The target is ribosome maturation factor RimM from Geovibrionaceae.

Target sequence: MKLIRVGRLINTHGLDGELVLQVLTESPEVFDDMQYMMLAVKGNVQASLEIEYMQEYKGNILVGFAGVEDIDTAKKYKGMEVVIPEEMLPELDGEIYWHELEGCPVFDKNGELVGALADYMEAGGADIFRIKCEDEYYLISNNTDHVLEINVKEKKLVIDRIGLVSEKI

Starting minibinder: GKVDLMVAFAKKFMYVEEDIEPNDPPPTKDQLEALEIIIKMLRGELKTEEEKKEARERLEEILKANQ

Here is the predicted structure of the unmutated complex.
Amino acid sequence: MKLIRVGRLINTHGLDGELVLQVLTESPEVFDDMQYMMLAVKGNVQASLEIEYMQEYKGNILVGFAGVEDIDTAKKYKGMEVVIPEEMLPELDGEIYWHELEGCPVFDKNGELVGALADYMEAGGADIFRIKCEDEYYLISNNTDHVLEINVKEKKLVIDRIGLVSEKI
Amino acid sequence: GKVDLMVAFAKKFMYVEEDIEPNDPPPTKDQLEALEIIIKMLRGELKTEEEKKEARERLEEILKANQ
Repeated sequence: MKLIRVGRLINTHGLDGELVLQVLTESPEVFDDMQYMMLAVKGNVQASLEIEYMQEYKGNILVGFAGVEDIDTAKKYKGMEVVIPEEMLPELDGEIYWHELEGCPVFDKNGELVGALADYMEAGGADIFRIKCEDEYYLISNNTDHVLEINVKEKKLVIDRIGLVSEKI
Repeated sequence: GKVDLMVAFAKKFMYVEEDIEPNDPPPTKDQLEALEIIIKMLRGELKTEEEKKEARERLEEILKANQ
């Protein structure tokens, strides 16, 4: 069963056994629900620690663990990686779709080829797909009115042509 | 307690991405049950002391049965 690296304990903090957690996952929300951390060295699980608290700290996370109450104890865990079962990762988000869909064919609702998925951008909380058709580019907003199907497994996109906007001008 | 059942299970049946064999067998029913227990422990979803006790006992039983 697969474990994923989601963070690393990069340093101690203060004298009371706190550790600085560097986030290594694109899905940092996995930490929001976490009560215990599995810790590994070179892919080997060594410990499981109960989390007493976590807080934001200079782009990292400051973590207090039960039973880790002084700097000498905390040093034991410095350099260890936080691992979780892959099943704890949230399901697909927009960035995951892009990495799997890059270059895929884009069809209309009649099954006719429109072009190939060339780019993805986030603008004002909206996802925009850029589609290459020969020497031209079109944009379409990723919404249910315009993007009718996103098939990651078959690597295809189905759109309504009415939602296309030419980049030309 | 004295035995970290989560660590013991992870050492025996779990691997970090770089150690994956492409043809590794699918997990057994018991291993999937243990995985669910571990995820609940990691998330603190076991609320009562009875639930925690039952989870630990079940995980220990699975470890013994699977060597």

All structures and effects described here came from computational prediction and may not reflect real binding.

The first candidate combined Met6Tyr, Phe9Trp, Leu42Glu and Arg43Lys. In the binder's first helix, Met6 grazed target Met38 and Ser48, and Phe9 touched target Met1. In the second, Leu42 lay against target Tyr36, Met38, Pro85 and Met88, and Arg43 against Met88. The mutant was predicted to bind far less avidly than the starting design, which remained the reference. No reliable complex emerged, perhaps because glutamate put a charge into a hydrophobic patch.

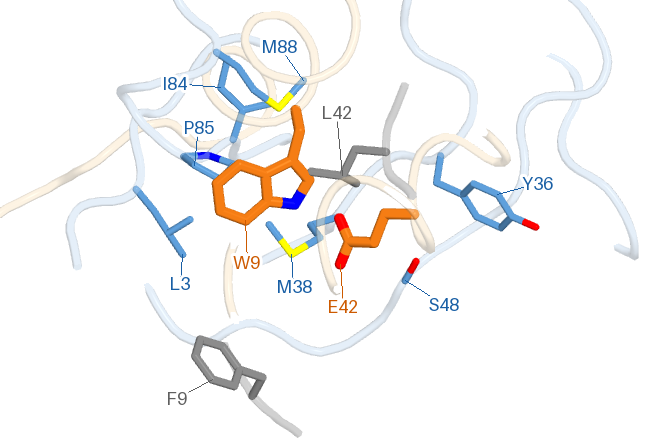
Leu42Glu and Phe9Trp near target Tyr36, Met38 and Met88, with old side chains gray, new ones orange and target residues blue. The close-ups each come from a single predicted structure, whose polar contacts are dashed; only those that persist from model to model count as bonds in the text.

Next came Lys11Gln, at a first-helix residue that brushed target Val45, and Pro25Gly, at a loop residue without lasting contact. This was a comparable predicted hit, and the reference stayed. Gln11 hydrogen-bonded to the backbone of target Val45, to no evident benefit.

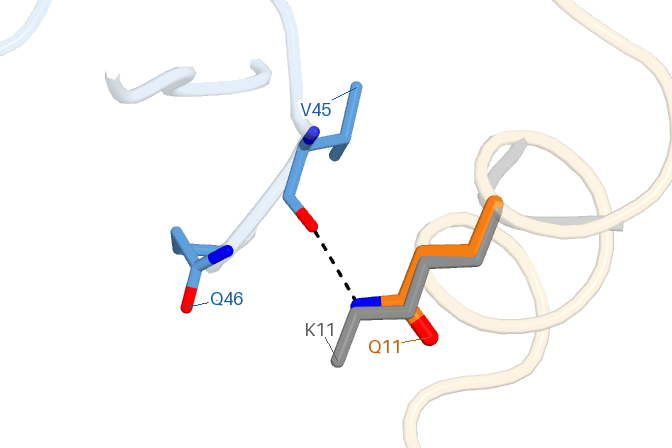
Lys11Gln beside target Val45 and Gln46.

Phe9His and Leu42Phe were joined by Phe13Leu, where the binder's backbone hydrogen-bonded to target Met1. The mutations probably left binding much weaker. The complex could not be placed confidently; an aromatic ring at position 42 may have been too bulky.

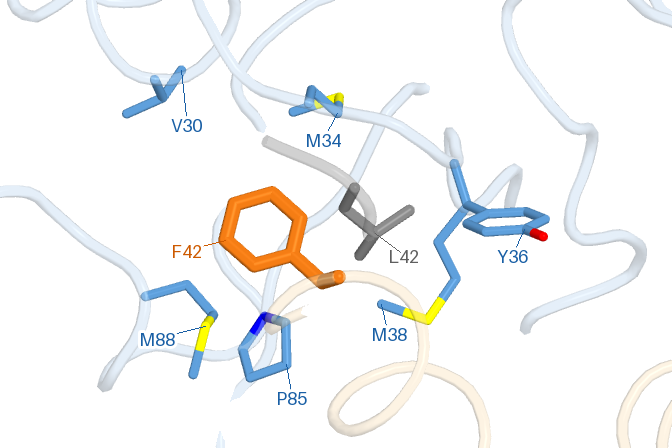
Leu42Phe among target Tyr36, Met38, Pro85 and Met88.

Pro27Thr changed a loop residue resting on target Met1, while Leu42Lys revisited the hydrophobic patch. The predicted consequence was a large loss, with no dependable binding mode. Lysine, like glutamate, would be costly to bury.

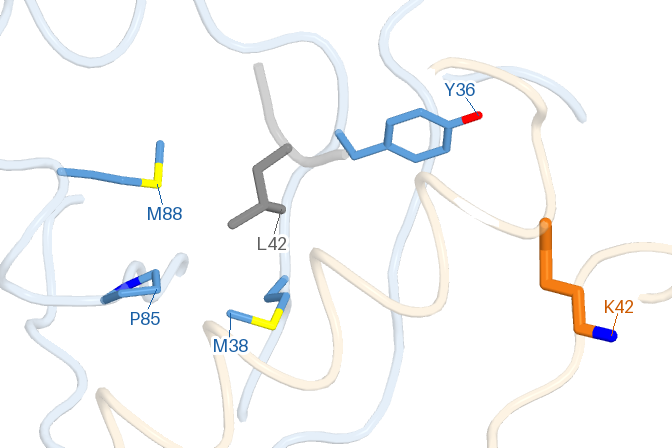
Leu42Lys facing target Tyr36, Met38, Pro85 and Met88.

Phe9Gln and Pro27Ile altered neighbors of target Met1, and Ile39Tyr replaced a second-helix residue lying on target Pro85 and Met88. Together they sharply reduced predicted binding. The docking was uncertain, though tyrosine plausibly crowded a spot suited to isoleucine.

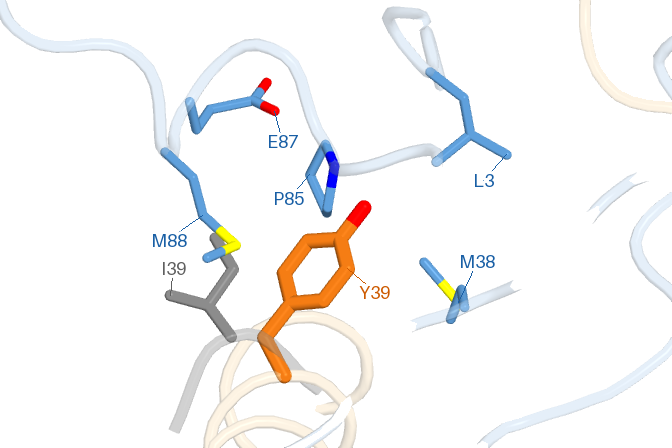
Ile39Tyr near target Pro85, Glu87 and Met88.

The next candidate carried Phe13Trp, Met14Gln, Glu18Trp and Gln31Phe. Binder Phe13 and Gln31 contacted target Met1, the strand residue Met14 nestled against target Met1, Leu3 and Pro85, and Glu18 formed a salt bridge with target Arg5. This binder was expected to hold far less tightly. No convincing complex formed, possibly because polar glutamine suited Met14's greasy surroundings poorly.

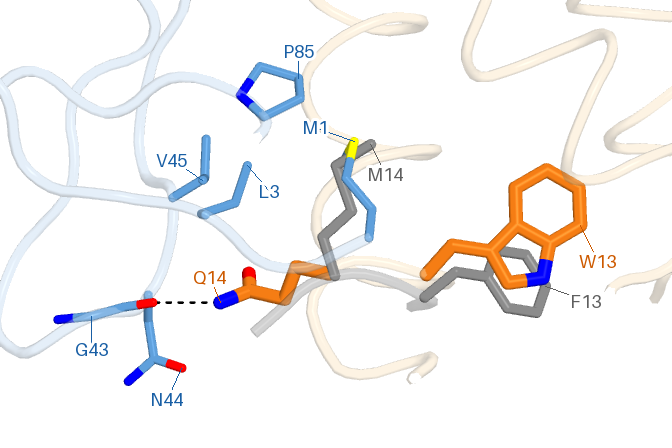
Met14Gln and Phe13Trp near target Met1, Leu3 and Pro85.

Asp4His, at a loop residue hydrogen-bonded to the backbone of target Ser48, accompanied Phe13Pro, Met14Gln and Leu42Met. The mutant was predicted to bind much less avidly and found no trustworthy placement. Proline lacks a backbone hydrogen-bond donor and can distort helices, so the conservative Leu42Met could not be singled out.

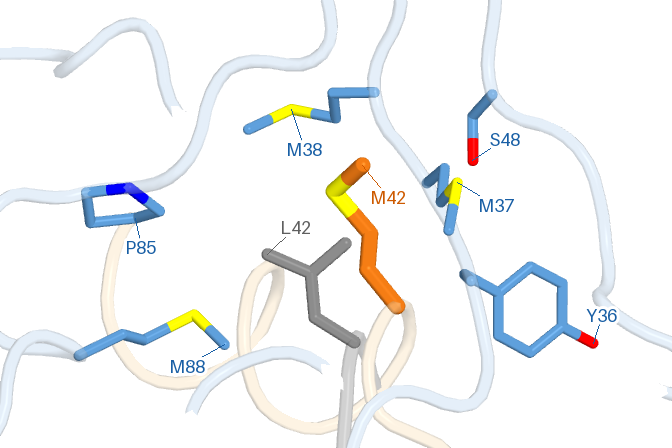
Leu42Met beside target Tyr36, Met38 and Met88.

Tyr15His and Val16Asn changed the binder's strand. Tyr15 paired through its backbone with target Met1 and Leu3 and leaned on Met1 and Lys2; Val16 touched target Arg5 and Gly43. The candidate was a comparable predicted hit and was not kept. His15 preserved the pairing and Asn16 still met target Gly43, although binder Phe13 lost its hydrogen bond. The strand's backbone seemed to matter more than these side chains.

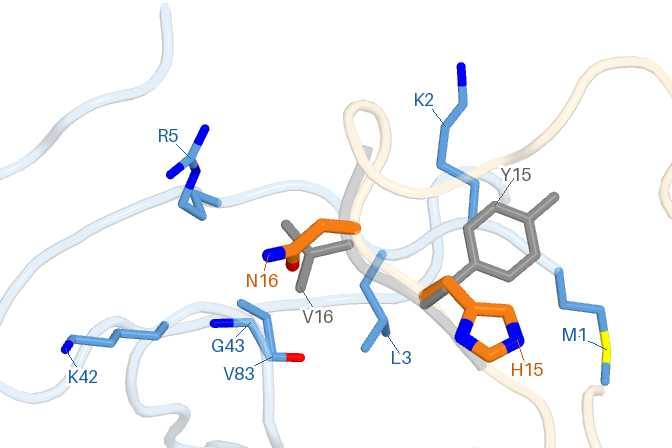
Tyr15His and Val16Asn along target Met1, Lys2, Leu3 and Arg5.

Val16Ile enlarged that same strand residue, while Gln31Gly removed a second-helix side chain touching target Met1. The pair probably left binding weaker. Ile16 reached target Leu3, Gly43 and Val83, but Gly31 hardly met Met1, and glycine may also have loosened the helix.

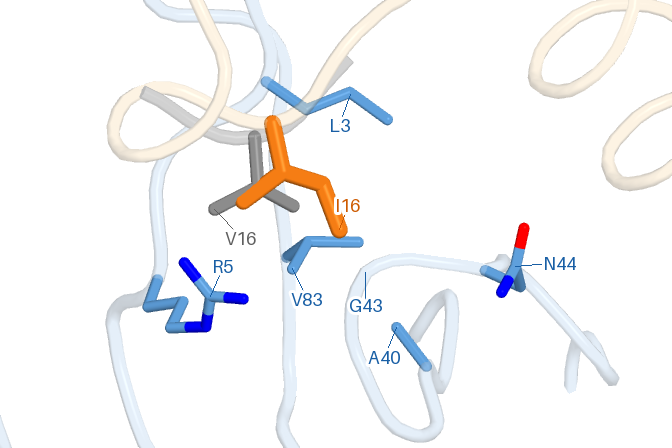
Val16Ile near target Leu3, Gly43 and Val83.

Asp4Gln and Met14Trp came with Leu35Ile, at a second-helix residue contacting target Met1, Pro85 and Glu87. The computed consequence was a large loss, without a credible complex. Tryptophan may have overfilled the space that flexible Met14 occupied.

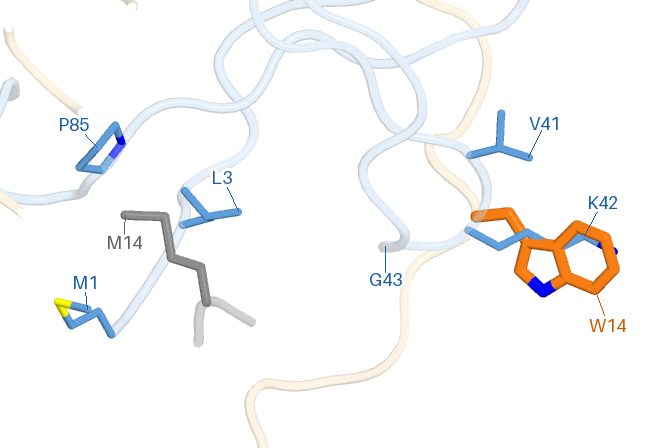
Met14Trp near target Met1, Leu3 and Pro85.

Phe9Val shrank a neighbor of target Met1, alongside the loop mutations Ile20Lys, Asp24Asn and Pro25Gly. Of those loop residues, only Ile20 even skimmed the target, at Lys2. The variant improved predicted binding and became the reference. None of the new residues made lasting contact, though binder Met6 settled against target Ser48. The contacts hardly explained the gain, but Phe9's ring was evidently dispensable.

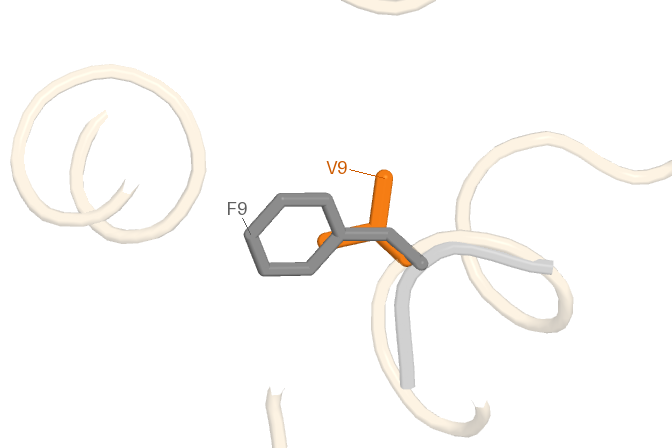
Phe9Val, with no target residue near enough to draw.

On this reference, Val7Leu changed a first-helix residue lying along target Val45, Gln46 and Ala47. Glu17Val changed a strand residue that touched target Lys2 and Ile4 and paired with Leu3. This binder was expected to hold far less tightly. Both positions kept their partners, yet binder Asp4 and Met6 lost target Ser48. Leucine may have nudged the helix, or a favorable charge near target Lys2 may have been missed.

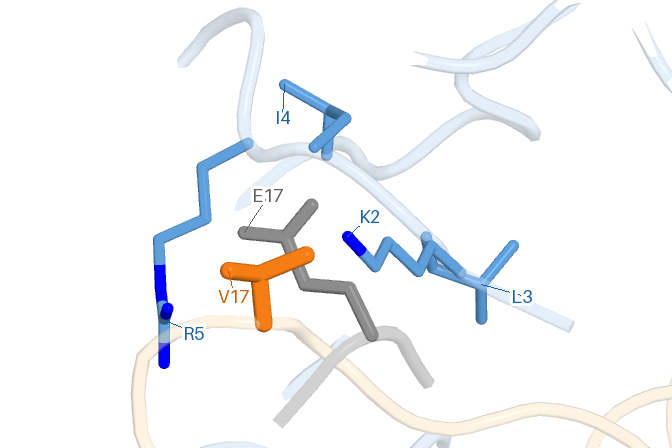
Glu17Val beside target Lys2, Leu3 and Ile4.

Asp4Gln returned with Glu21Arg and Pro26Val. Asp4 hydrogen-bonded to target Ser48, whereas the other two loop residues had no persistent partners. The mutant was predicted to bind less avidly. None of the replacements engaged the target, and binder Met6 left Ser48 while Val3 reached target Tyr36 and Ser48. These shifts offered no clear cause.

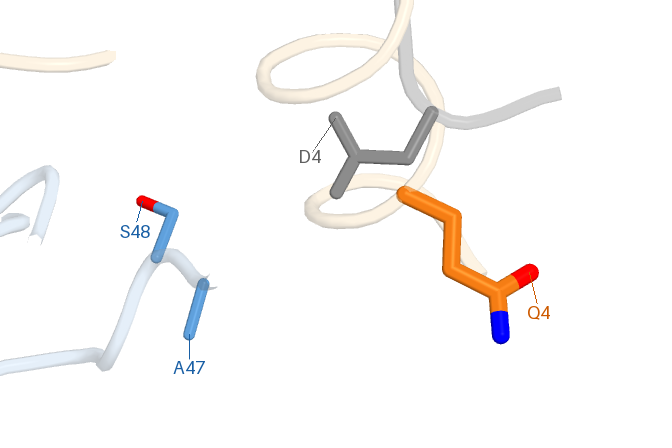
Asp4Gln near target Ala47 and Ser48.

Lys11Gln, at the residue brushing target Val45, was then paired with Asn23Tyr, at a loop position without stable contact. This was a stronger predicted hit and became the reference. Gln11 again bonded to the backbone of target Val45, binder Ile38 met target Met38, and Tyr23 found no partner. Because that bond had earlier accompanied no gain, Gln11 could not take sole credit.

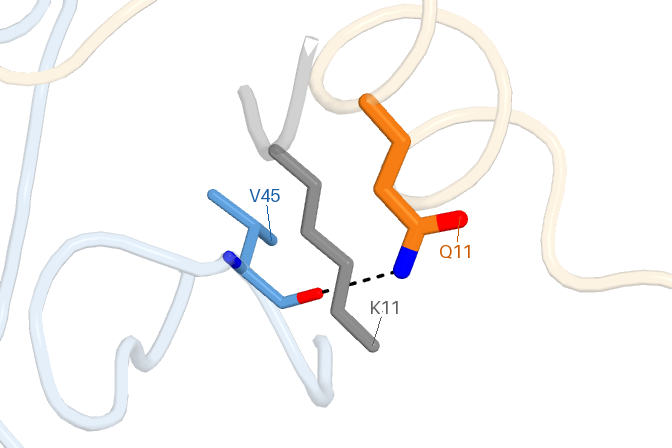
Lys11Gln beside target Val45.

Val3Pro, Asp4Asn and Glu18Gly followed, all in loops. Val3 had no regular partner, Asp4 hydrogen-bonded to target Ser48, and Glu18 formed its salt bridge with target Arg5. The mutations probably left binding tighter and were carried forward. Pro3 and Gly18 made no lasting contact, Asn4 only grazed Ser48, and binder Ile38 left target Met38. Binder Gly25 gained a backbone hydrogen bond to target His146, although Glu21 approached the like-charged target Asp145. Glycine may have let the long loop settle differently, outweighing the lost polar contacts.

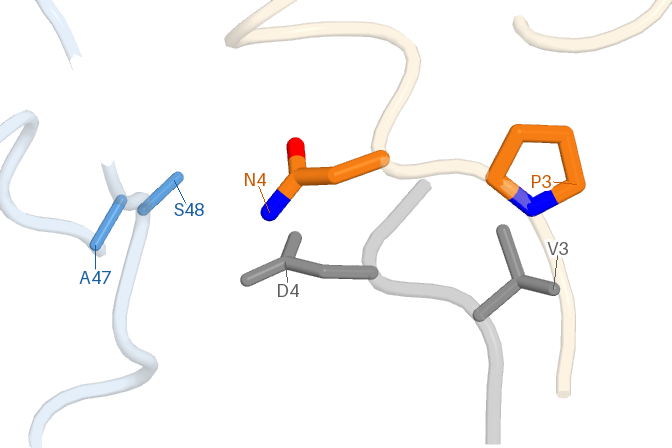
Asp4Asn and Val3Pro near target Ala47 and Ser48.

Met6Leu altered a residue now resting on target Tyr36, Met38 and Ser48, and Pro26Lys one resting on target Gly163 and Val165. The predicted consequence was a large loss. Leu6 no longer reached Tyr36, Lys26 disengaged, and binder Asn24 lost its backbone bond to target His146. New salt bridges from binder Glu17 and Asp19 to target Lys2 and Arg5 did not compensate. Proline may have shaped the loop, which would also fit the earlier Pro26Val candidate.

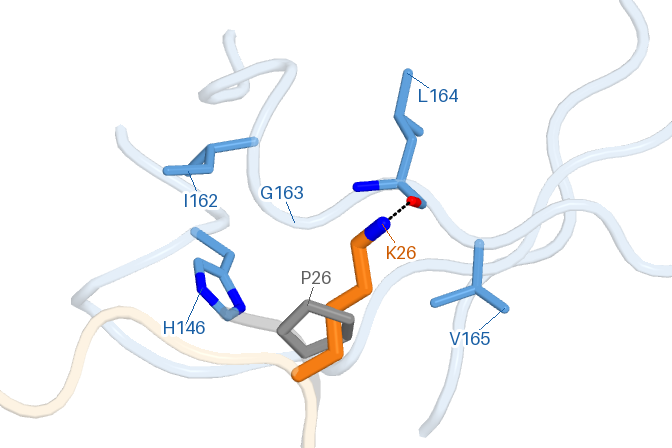
Pro26Lys near target His146, Gly163 and Val165.

Another candidate combined Phe13Leu, Gly25Ala, Leu32Phe and Leu35Gly. Phe13 and Gly25 made backbone bonds to target Met1 and His146, respectively. In the second helix, Leu32 touched target Gly124, and Leu35 touched target Met1, Pro85, Glu87 and Gly125. The variant greatly reduced predicted binding. The binder shifted, Gly35 scarcely reached Met1, and the other replacements lost contact. Removing Leu35's side chain likely left a cavity.

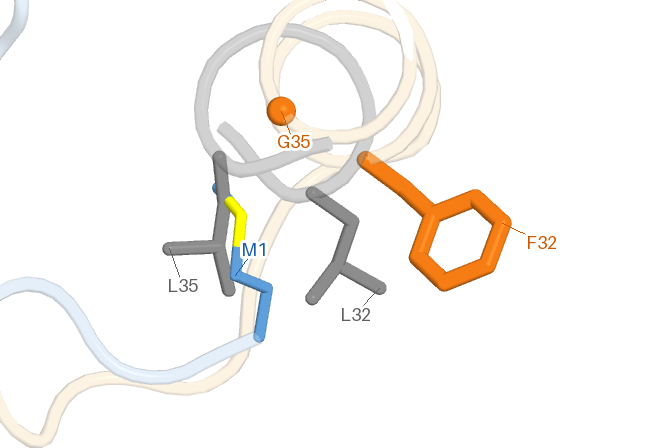
Leu35Gly and Leu32Phe with target Met1.

The best design therefore carried Val3Pro, Asp4Asn, Phe9Val, Lys11Gln, Glu18Gly, Ile20Lys, Asn23Tyr, Asp24Asn and Pro25Gly. It was predicted to bind far better than the starting design, with a confidently modelled interface.

Final sequence: GKPNLMVAVAQKFMYVEGDKEPYNGPPTKDQLEALEIIIKMLRGELKTEEEKKEARERLEEILKANQ

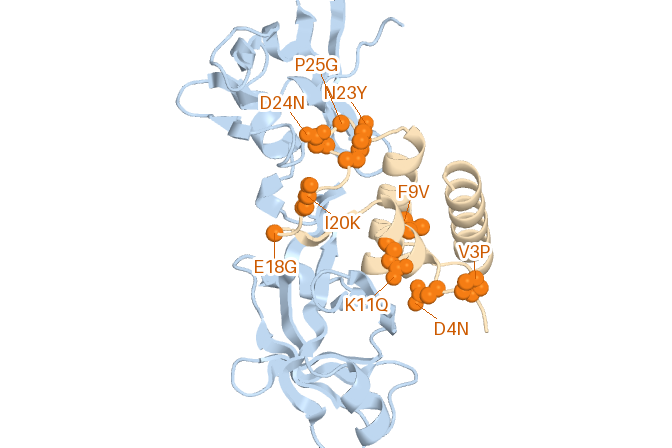
The final complex, with the target pale blue, the binder pale orange and mutated side chains as orange spheres.

Overall, the predictions favored a binder strand, around residues 14 to 17, paired through its backbone with target Met1 and Leu3. They favored medium-sized hydrophobic side chains at binder Met14, Leu35, Ile39 and Leu42, covering target Met1, Leu3, Tyr36, Met38, Pro85 and Met88. In the first helix, long, flexible Met6 and compact Val7 suited target Tyr36, Met38 and the stretch from Val45 to Ser48, with Gln11 supplying a hydrogen bond. In the loop, the best design set the backbones of Asn24 and Gly25 against target His146, and Pro26 against target Gly163 and Val165.

The predictions disfavored charge at binder position 42, aromatic bulk at 14, 39 and 42, glycine in the second helix's contact face, and replacing Phe13 or Pro26. Since mutations always came in groups, each warning remained an inference. Gains came mostly with changes at the edges and in the loops, while the hydrophobic center stayed intact.